Designing a minibinder for a putative LytTR family DNA-binding protein

The target, from Flavihumibacter petaseus: MENETIMQIDQIWVRKRGSLIPVPVMAIQYISVVNQHCMIHAGEFTLQVRYNLGTLQEWLPNDVFFRVHRKYVVNAKFVTTLRRNSVNIGEMQFPLSRANRRRLFEVLSQNRIGRRRRKASKPGLGA

The starting binder, 83 residues long: MKYDEIAILSDKDGNELATIYLNEDDDDKELQIRYANGEIETYRVGDNPKDAFFPALVFLAAGGDPKKFKEALKDFDFSREVR

In silico complex, binder last:
Amino acid sequence: MENETIMQIDQIWVRKRGSLIPVPVMAIQYISVVNQHCMIHAGEFTLQVRYNLGTLQEWLPNDVFFRVHRKYVVNAKFVTTLRRNSVNIGEMQFPLSRANRRRLFEVLSQNRIGRRRRKASKPGLGA
Amino acid sequence: MKYDEIAILSDKDGNELATIYLNEDDDDKELQIRYANGEIETYRVGDNPKDAFFPALVFLAAGGDPKKFKEALKDFDFSREVR
């Protein structure tokens, strides 16, 4: 019954009735809240969903997706620039709260080396 | 049957490519994908709310392309967990 395929870096694997199912979360660049809807952005496509940002954050890997503002979650792998009070994905600029800046900087620095060694289950967010 | 809209897939120009509905009847949750061309596909999903959310992410990654989605769905195979 159980067929396990793991070690896909671009996906997370979720358990459903004893099976591991790949979810292509790495396509997601960022998530924004607009008029009480969450908008999930992946390249040229947008998925509007009925789930709130806190719920989505809980379902997504917290060492990849960072809450940078009450209305924004970003995928650290797409961050191109980290500034004092903002973070960029290409030309898109997102506000960055002070509480979240240090944790995001640490993750971005470690991802640049390409070796993850520290596996803390705690999120890097102060909120 | 009562379907609630749970997700809308759009392209960069704001054109809706597909809408995803979830039927949350007591025992048989169904996910319905209604494509812009009028085609409708129905899949059975589990009881956990994220069992509908994760297929929506697969659909996003496929860009609303039914062929790519069906190929990705082979790895999901959530339609066989109807019981």

The site combines an exposed strand edge with a hydrophobic patch. The binder's first strand and the following loop form backbone hydrogen bonds with target E44, T46, Q48 and R50. Its first helix lies across target V23, P24, I28, I40, A42, F45 and L47, reaching target Y51, L56 and W59 at one end. All structures and binding effects described here are computed predictions, not measurements.

Each round makes several substitutions in the binder and compares the result with the baseline, the best design up to that point.

1. What do E30Y, V45L and L57A do to the starting binder? Prediction: They greatly impair binding, and none is kept. Binder L57, on the first helix, originally rests against target V23 and I28, while binder E30 and V45 have no consistent contact with the target. The variant cannot be placed reliably, so its contacts are unknown. Lost hydrophobic packing or a disturbed binder fold could be responsible.

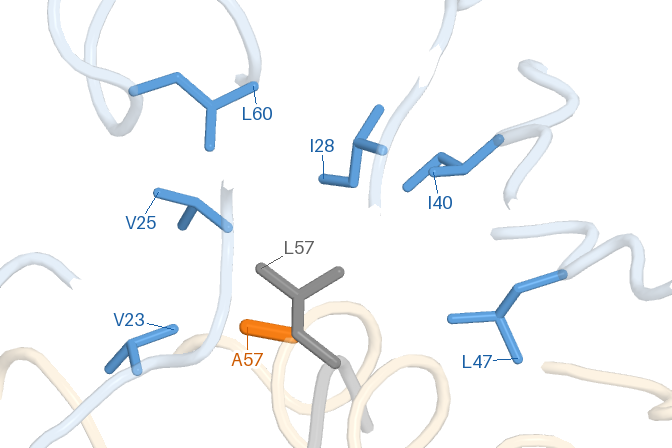
L57A near target V23, I28 and I40, with the old side chain in gray, the new one in orange and target residues in blue. Each close-up shows one of several predicted models, with close polar atoms joined by dashes; the description keeps to bonds found in a majority of the models.

2. How does E30Y fare when paired with S79A? Prediction: The pair is far superior by the score and becomes the baseline. Both positions lie on binder strands, and neither engages the target consistently before or after, so direct contacts do not explain the gain. An effect on the binder's own fold is possible, but neither substitution can be credited alone.

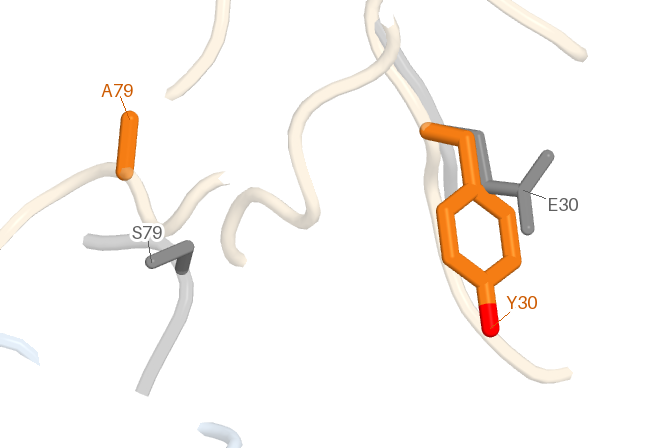
S79A and E30Y, with no target residue near enough to be shown.

3. What follows from L17K and R80I? Prediction: Affinity is essentially unchanged, and the baseline stays. On the binder's second strand, K17 lies against target F45 as leucine did, presumably through the hydrocarbon part of its side chain. Binder position 80 remains out of steady contact. Binder F76 and F78 pick up target V23 and I21, respectively, with no net benefit.

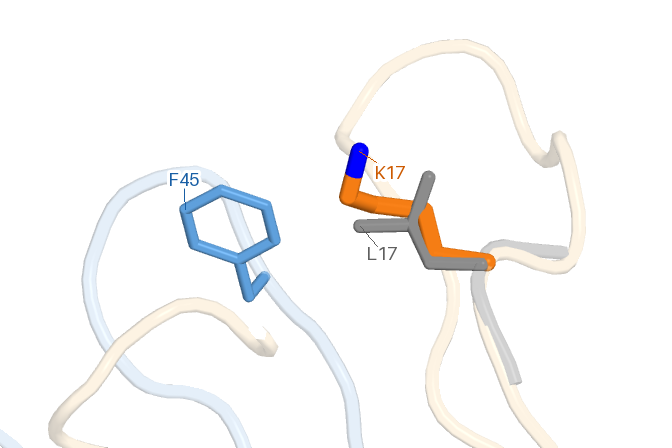
L17K beside target F45.

4. How do the conservative substitutions I8V, E39D and L60V affect binding? Prediction: They impair it severely and are dropped. Binder L60 reaches from the helix to target I40, A42, F45 and L47, whereas the shorter valine retains only L47. Binder V8 keeps the backbone hydrogen bond to target Q48 but loses the packing against it, and position 39 has no steady contact. Reduced packing is the likely cause, even though binder L9 now meets target F45.

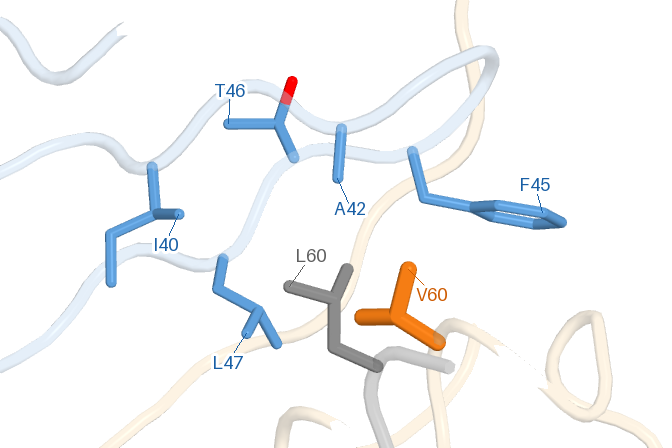
L60V among target I40, A42, F45 and L47.

5. What happens when V45I accompanies L57A? Prediction: Affinity is much lower, leaving the baseline in place. Binder L57 sits against target I28, while alanine only grazes target P24, V25 and L47. Binder L60 also loses target I40, which suggests a less well seated helix. Binder position 45 makes no steady target contact with either side chain, though an effect within the fold cannot be excluded.

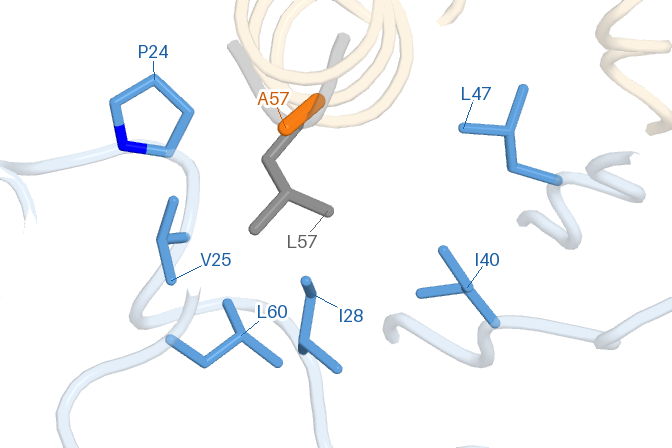
L57A with target P24, V25, I28 and L47.

6. How does the binder respond to K50I, F76Y and A79W? Prediction: The variant is far inferior by the score and is set aside. Binder I50 keeps lysine's contact with target W59 and adds target K16. Binder loop residue 76 moves from target V14 to P22, binder F54 gains target V23, and position 79 stays off the interface. These contacts do not explain the loss, although the added hydroxyl or the bulky tryptophan may be hard to accommodate.

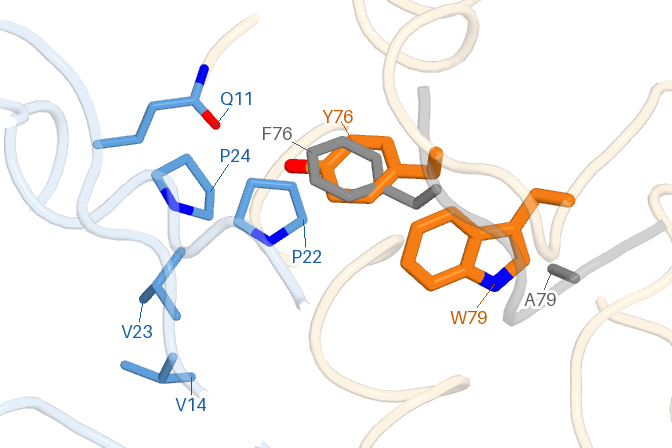
F76Y and A79W with target V14, P22, V23 and P24.

7. What is the effect of L9E with A61L? Prediction: Binding is strongly impaired, and the baseline holds. Beforehand, binder L9 on the first strand covers target L47, and binder A61 on the helix meets target P24. Afterwards, no dependable binding arrangement emerges. A carboxylate beside a hydrophobic side chain is plausibly costly, and leucine might crowd the space that alanine occupied.

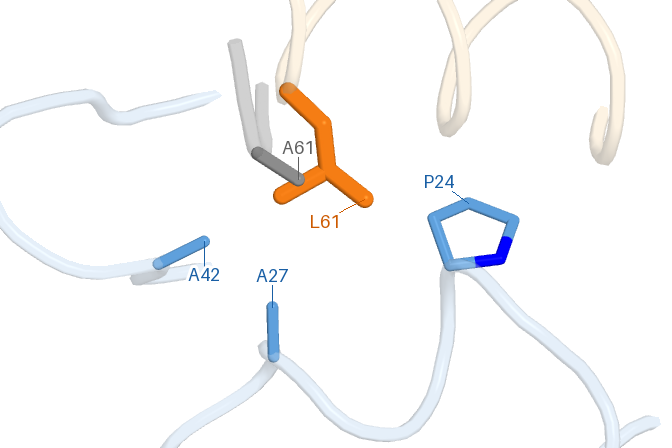
A61L near target P24, A27 and A42.

8. Do E5K and K50T alter binding? Prediction: Affinity is about the same, so neither is adopted. Binder residue 5 only brushes target R50 whichever charge it carries, suggesting that this charge pairing matters little. At the start of the binder's first helix, T50 leans on target W59 just as lysine did.

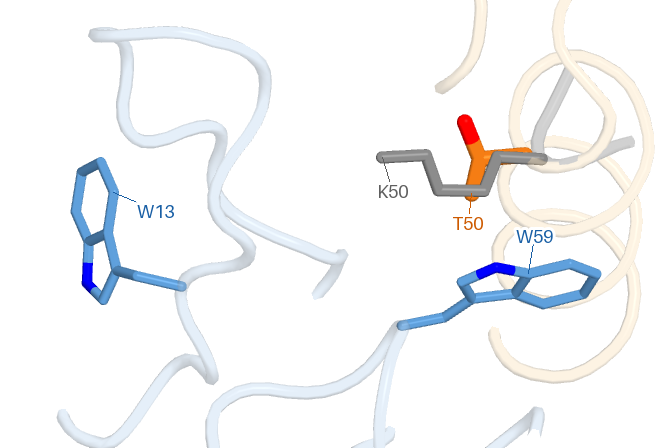
K50T with target W13 and W59.

9. What comes of combining Y3W, P55V and L57A? Prediction: Binding improves, and all three join E30Y and S79A in the baseline. Binder residue 57 trades target I28 for V25. Binder F53 gains target L60 and binder F54 gains target V25, while binder P49 eases away from target W59. Binder positions 3 and 55 make no steady contact. Replacing a helical proline may let the helix settle in a way that suits alanine, unlike in rounds 1 and 5, but those rounds also changed binder V45, so the cause is unresolved.

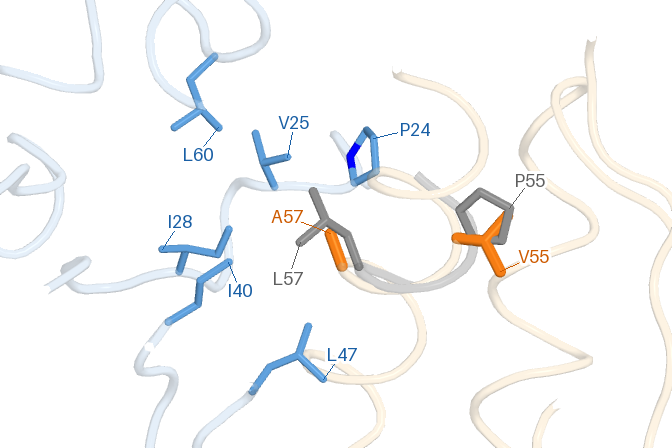
L57A and P55V with target P24, V25, I28 and L60.

10. Where do A57M, G63A and F78M leave the design? Prediction: It is inferior by the score, and the baseline is retained. Binder M57 keeps target V25 and also reaches I40. In the binder's loops, A63 contacts target F45 more fully than glycine did, but M78 gives up phenylalanine's contact with target P24. That loss, or strain from replacing a flexible glycine, may outweigh the added packing.

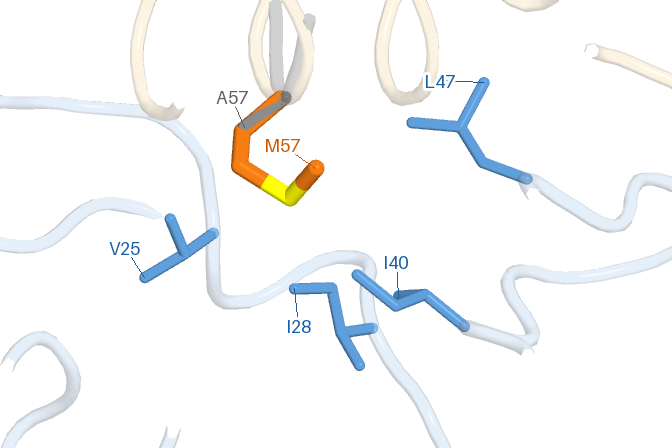
A57M among target V25, I28, I40 and L47.

11. What if A57L restores the leucine, alongside G63Y? Prediction: Affinity is lower, and both are discarded. Binder residue 57 switches from target V25 back to I28, and binder F54 loses V25 as well. Binder Y63 lies against target F45, which glycine hardly reached. Leucine may undo the helix seating of round 9, or the loop may need its glycine.

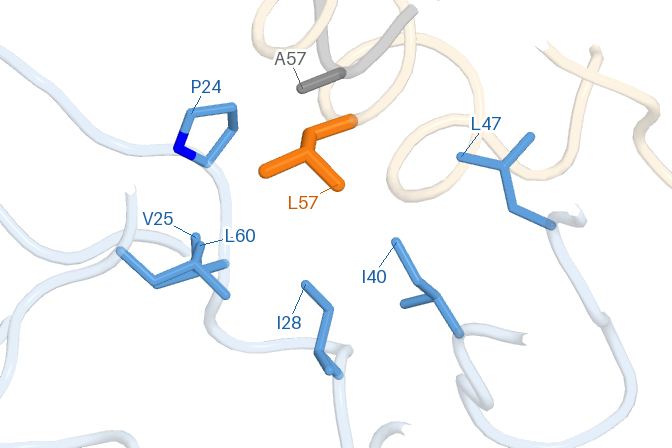
A57L near target V25, I28 and I40.

12. How do L17H, K50H and V58T compare with the baseline? Prediction: They impair binding and are not carried forward. Binder H17 only skims target F45, where leucine made full contact, although binder L9 now reaches that ring. Binder H50 and T58 preserve the contacts with target W59 and P24, respectively, but binder A57 loses target V25. The more polar side chains at 17 and 58 may suit these nonpolar surfaces less well.

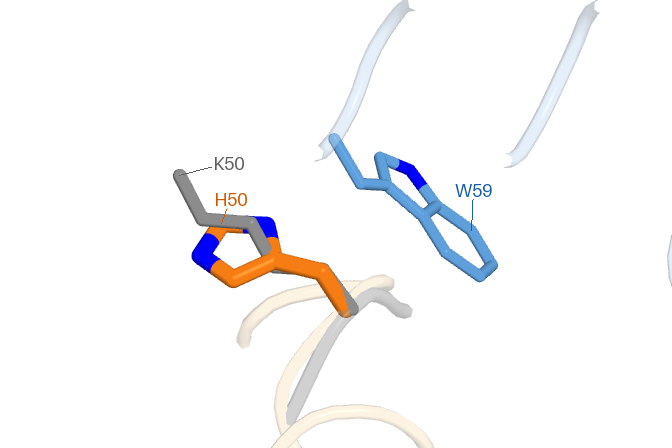
K50H beside target W59.

13. What results from D4E and L60P? Prediction: Affinity is far lower, so the baseline stands. Binder P60 retains target A42 and L47 but not I40 or F45. Binder F53 loses target L60, binder A57 loses target V25, and residue 4 drops its faint contact with target R50. Proline is shorter than leucine and lacks the backbone NH used in helical hydrogen bonds, so it probably both underfills the patch and distorts the helix.

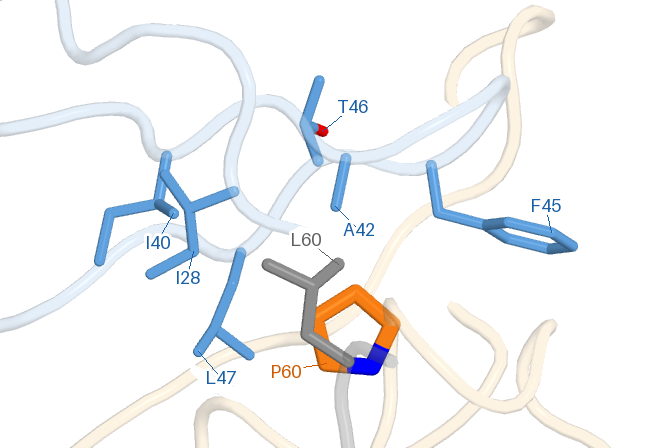
L60P with target I40, A42, F45 and L47.

14. How does L9Y perform together with L17V? Prediction: The pair is inferior by the score and is not kept. Binder Y9 holds on to target L47 and adds F45, while the shortened residue 17 withdraws from that ring. Binder K12 loses its backbone hydrogen bond to target E44, and binder A57 and L60 lose target V25 and I40. The larger tyrosine may make its new contact by displacing its neighbours.

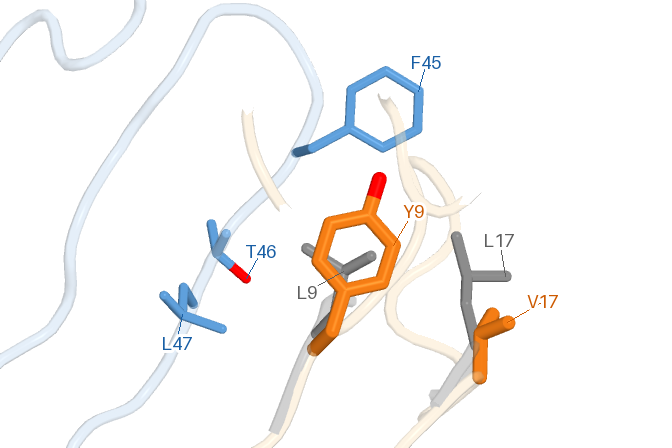
L9Y and L17V beside target F45, T46 and L47.

15. What do P49V, K50T and L60K do together? Prediction: They sharply impair binding, and the baseline is unchanged. In the baseline, binder P49 and K50 lie by target W59, and binder L60 covers the patch around target I40 and L47. The variant has no trustworthy modelled placement. Since K50T was tolerated in round 8, burying a charge at position 60 is a likelier cause, though P49V may contribute.

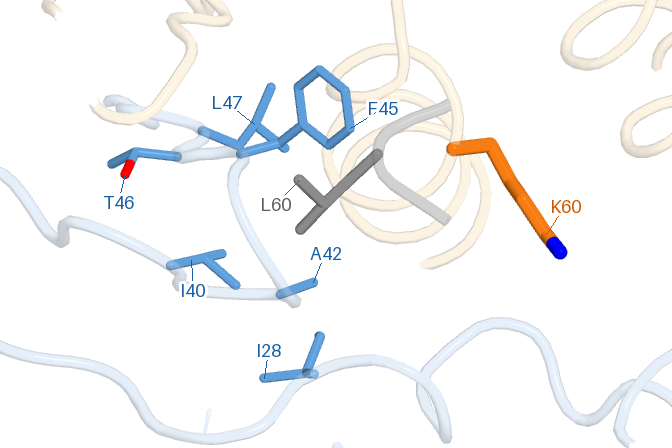
L60K among target I40, A42, F45 and L47.

16. Does binding change with A61V and F78Y? Prediction: The variant is roughly level by the score and does not replace the baseline. Binder V61 meets target P24 and A27, where alanine only grazed A27. Binder Y78 exchanges packing against target P24 for a hydrogen bond to the backbone of target L20. The binder shifts, bringing its F54 onto target I21 and P22 and its V58 onto P22, while its A57 leaves target V25. Gains and losses appear to cancel.

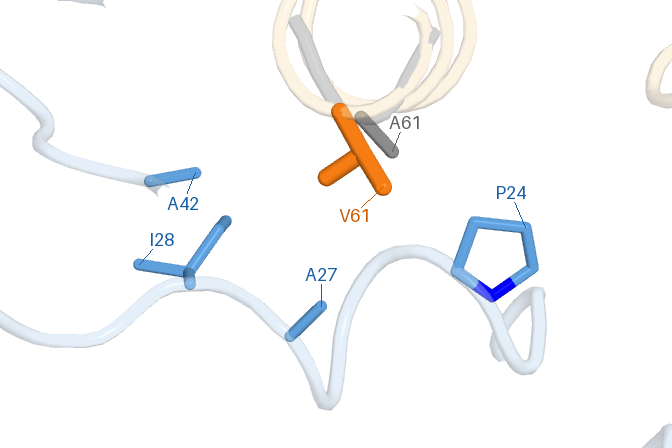
A61V near target P24, A27, I28 and A42.

17. What is the outcome of I6Y, L60E and G63F? Prediction: Affinity is much lower, and all three are dropped. In the baseline, binder I6 pairs with the backbone of target R50, binder L60 fills the hydrophobic patch, and binder G63 lies just within reach of target F45. The variant's position on the target is too uncertain to assign contacts. A buried charge at 60 is again a reasonable suspect, but the two new aromatic rings could also interfere.

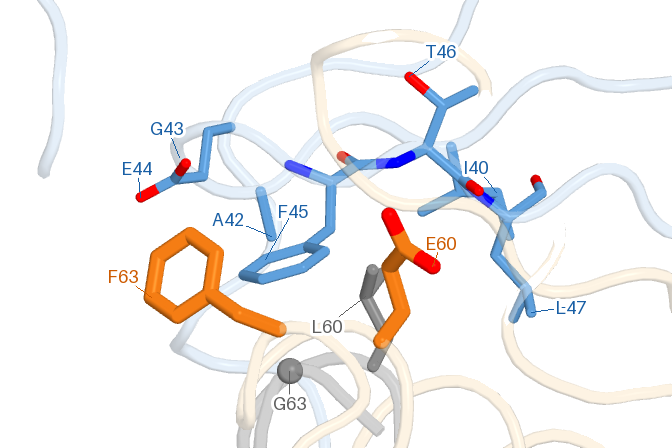
L60E and G63F with target I40, A42, F45 and L47.

18. How does the design fare with D4S, I6V and G63L? Prediction: Binding is impaired, and the baseline remains. Binder S4 forms a hydrogen bond to target R50, which aspartate scarcely reached, and binder V6 keeps its backbone bond to R50 while adding packing. Binder L63 makes fuller contact with target F45. The added contacts do not account for the decline, which may reflect the loss of the loop glycine.

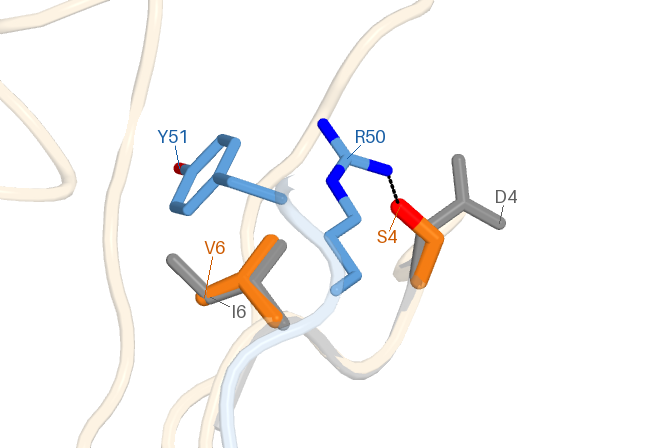
I6V and D4S beside target R50 and Y51.

19. What happens with I6K and G63M? Prediction: The design is far inferior by the score, and neither substitution is retained. Binder K6 preserves the backbone hydrogen bond with target R50, and binder M63 rests on target F45, which glycine only brushed. The contacts leave the large drop unexplained. Lysine near the target's arginine could add charge repulsion to any cost of replacing glycine.

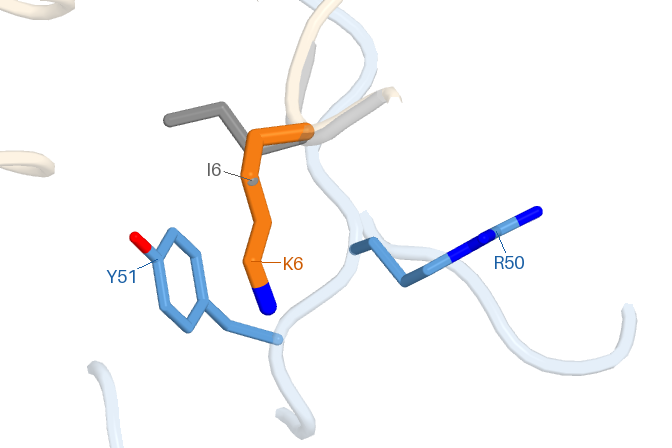
I6K beside target R50 and Y51.

The best design overall comes from round 9. It carries Y3W, E30Y, P55V, L57A and S79A, its interface is modelled with confidence, and its predicted affinity is far higher than that of the starting binder.

The final sequence: MKWDEIAILSDKDGNELATIYLNEDDDDKYLQIRYANGEIETYRVGDNPKDAFFVAAVFLAAGGDPKKFKEALKDFDFAREVR

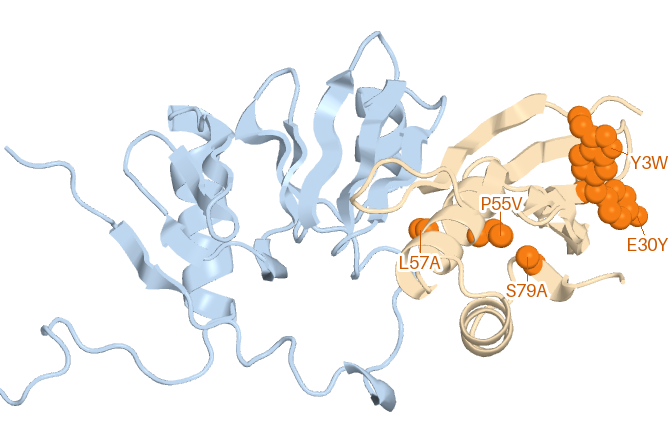
The final complex, with the target in pale blue, the binder in pale orange and side chains that differ from the start as orange spheres.

For this target, the predictions favor a binder that pairs with the exposed strand and covers the neighbouring hydrophobic patch with a helix. Binder I6, I8, S10 and K12 supply backbone hydrogen bonds to target R50, Q48, T46 and E44. Nonpolar binder A7 and L9 cover target L47, and position 17 seems to need a hydrocarbon stretch long enough to reach target F45, as in leucine or lysine.

On the helix, the favored design has leucine at 60, against target I40, A42, F45 and L47. Its aromatic F53 spans target V25, I40, Y51, L56, W59 and L60, while binder F54, V58, F76 and F78 cover the target loop from P22 to V25. Alanine at binder 57 is favored only in the company of Y3W and P55V, whereas position 50 appears to accept threonine and 61 valine. Four of the five retained substitutions make no steady target contact, so the binder's own structure probably matters too.

The predictions argue against a shorter side chain, a proline or a charge at binder 60, and more tentatively against a charge at 9, a lysine at 6 or any replacement of G63. Each was tested only alongside other substitutions. Extra contacts alone are a poor guide, since several variants gain them and still have lower predicted affinity.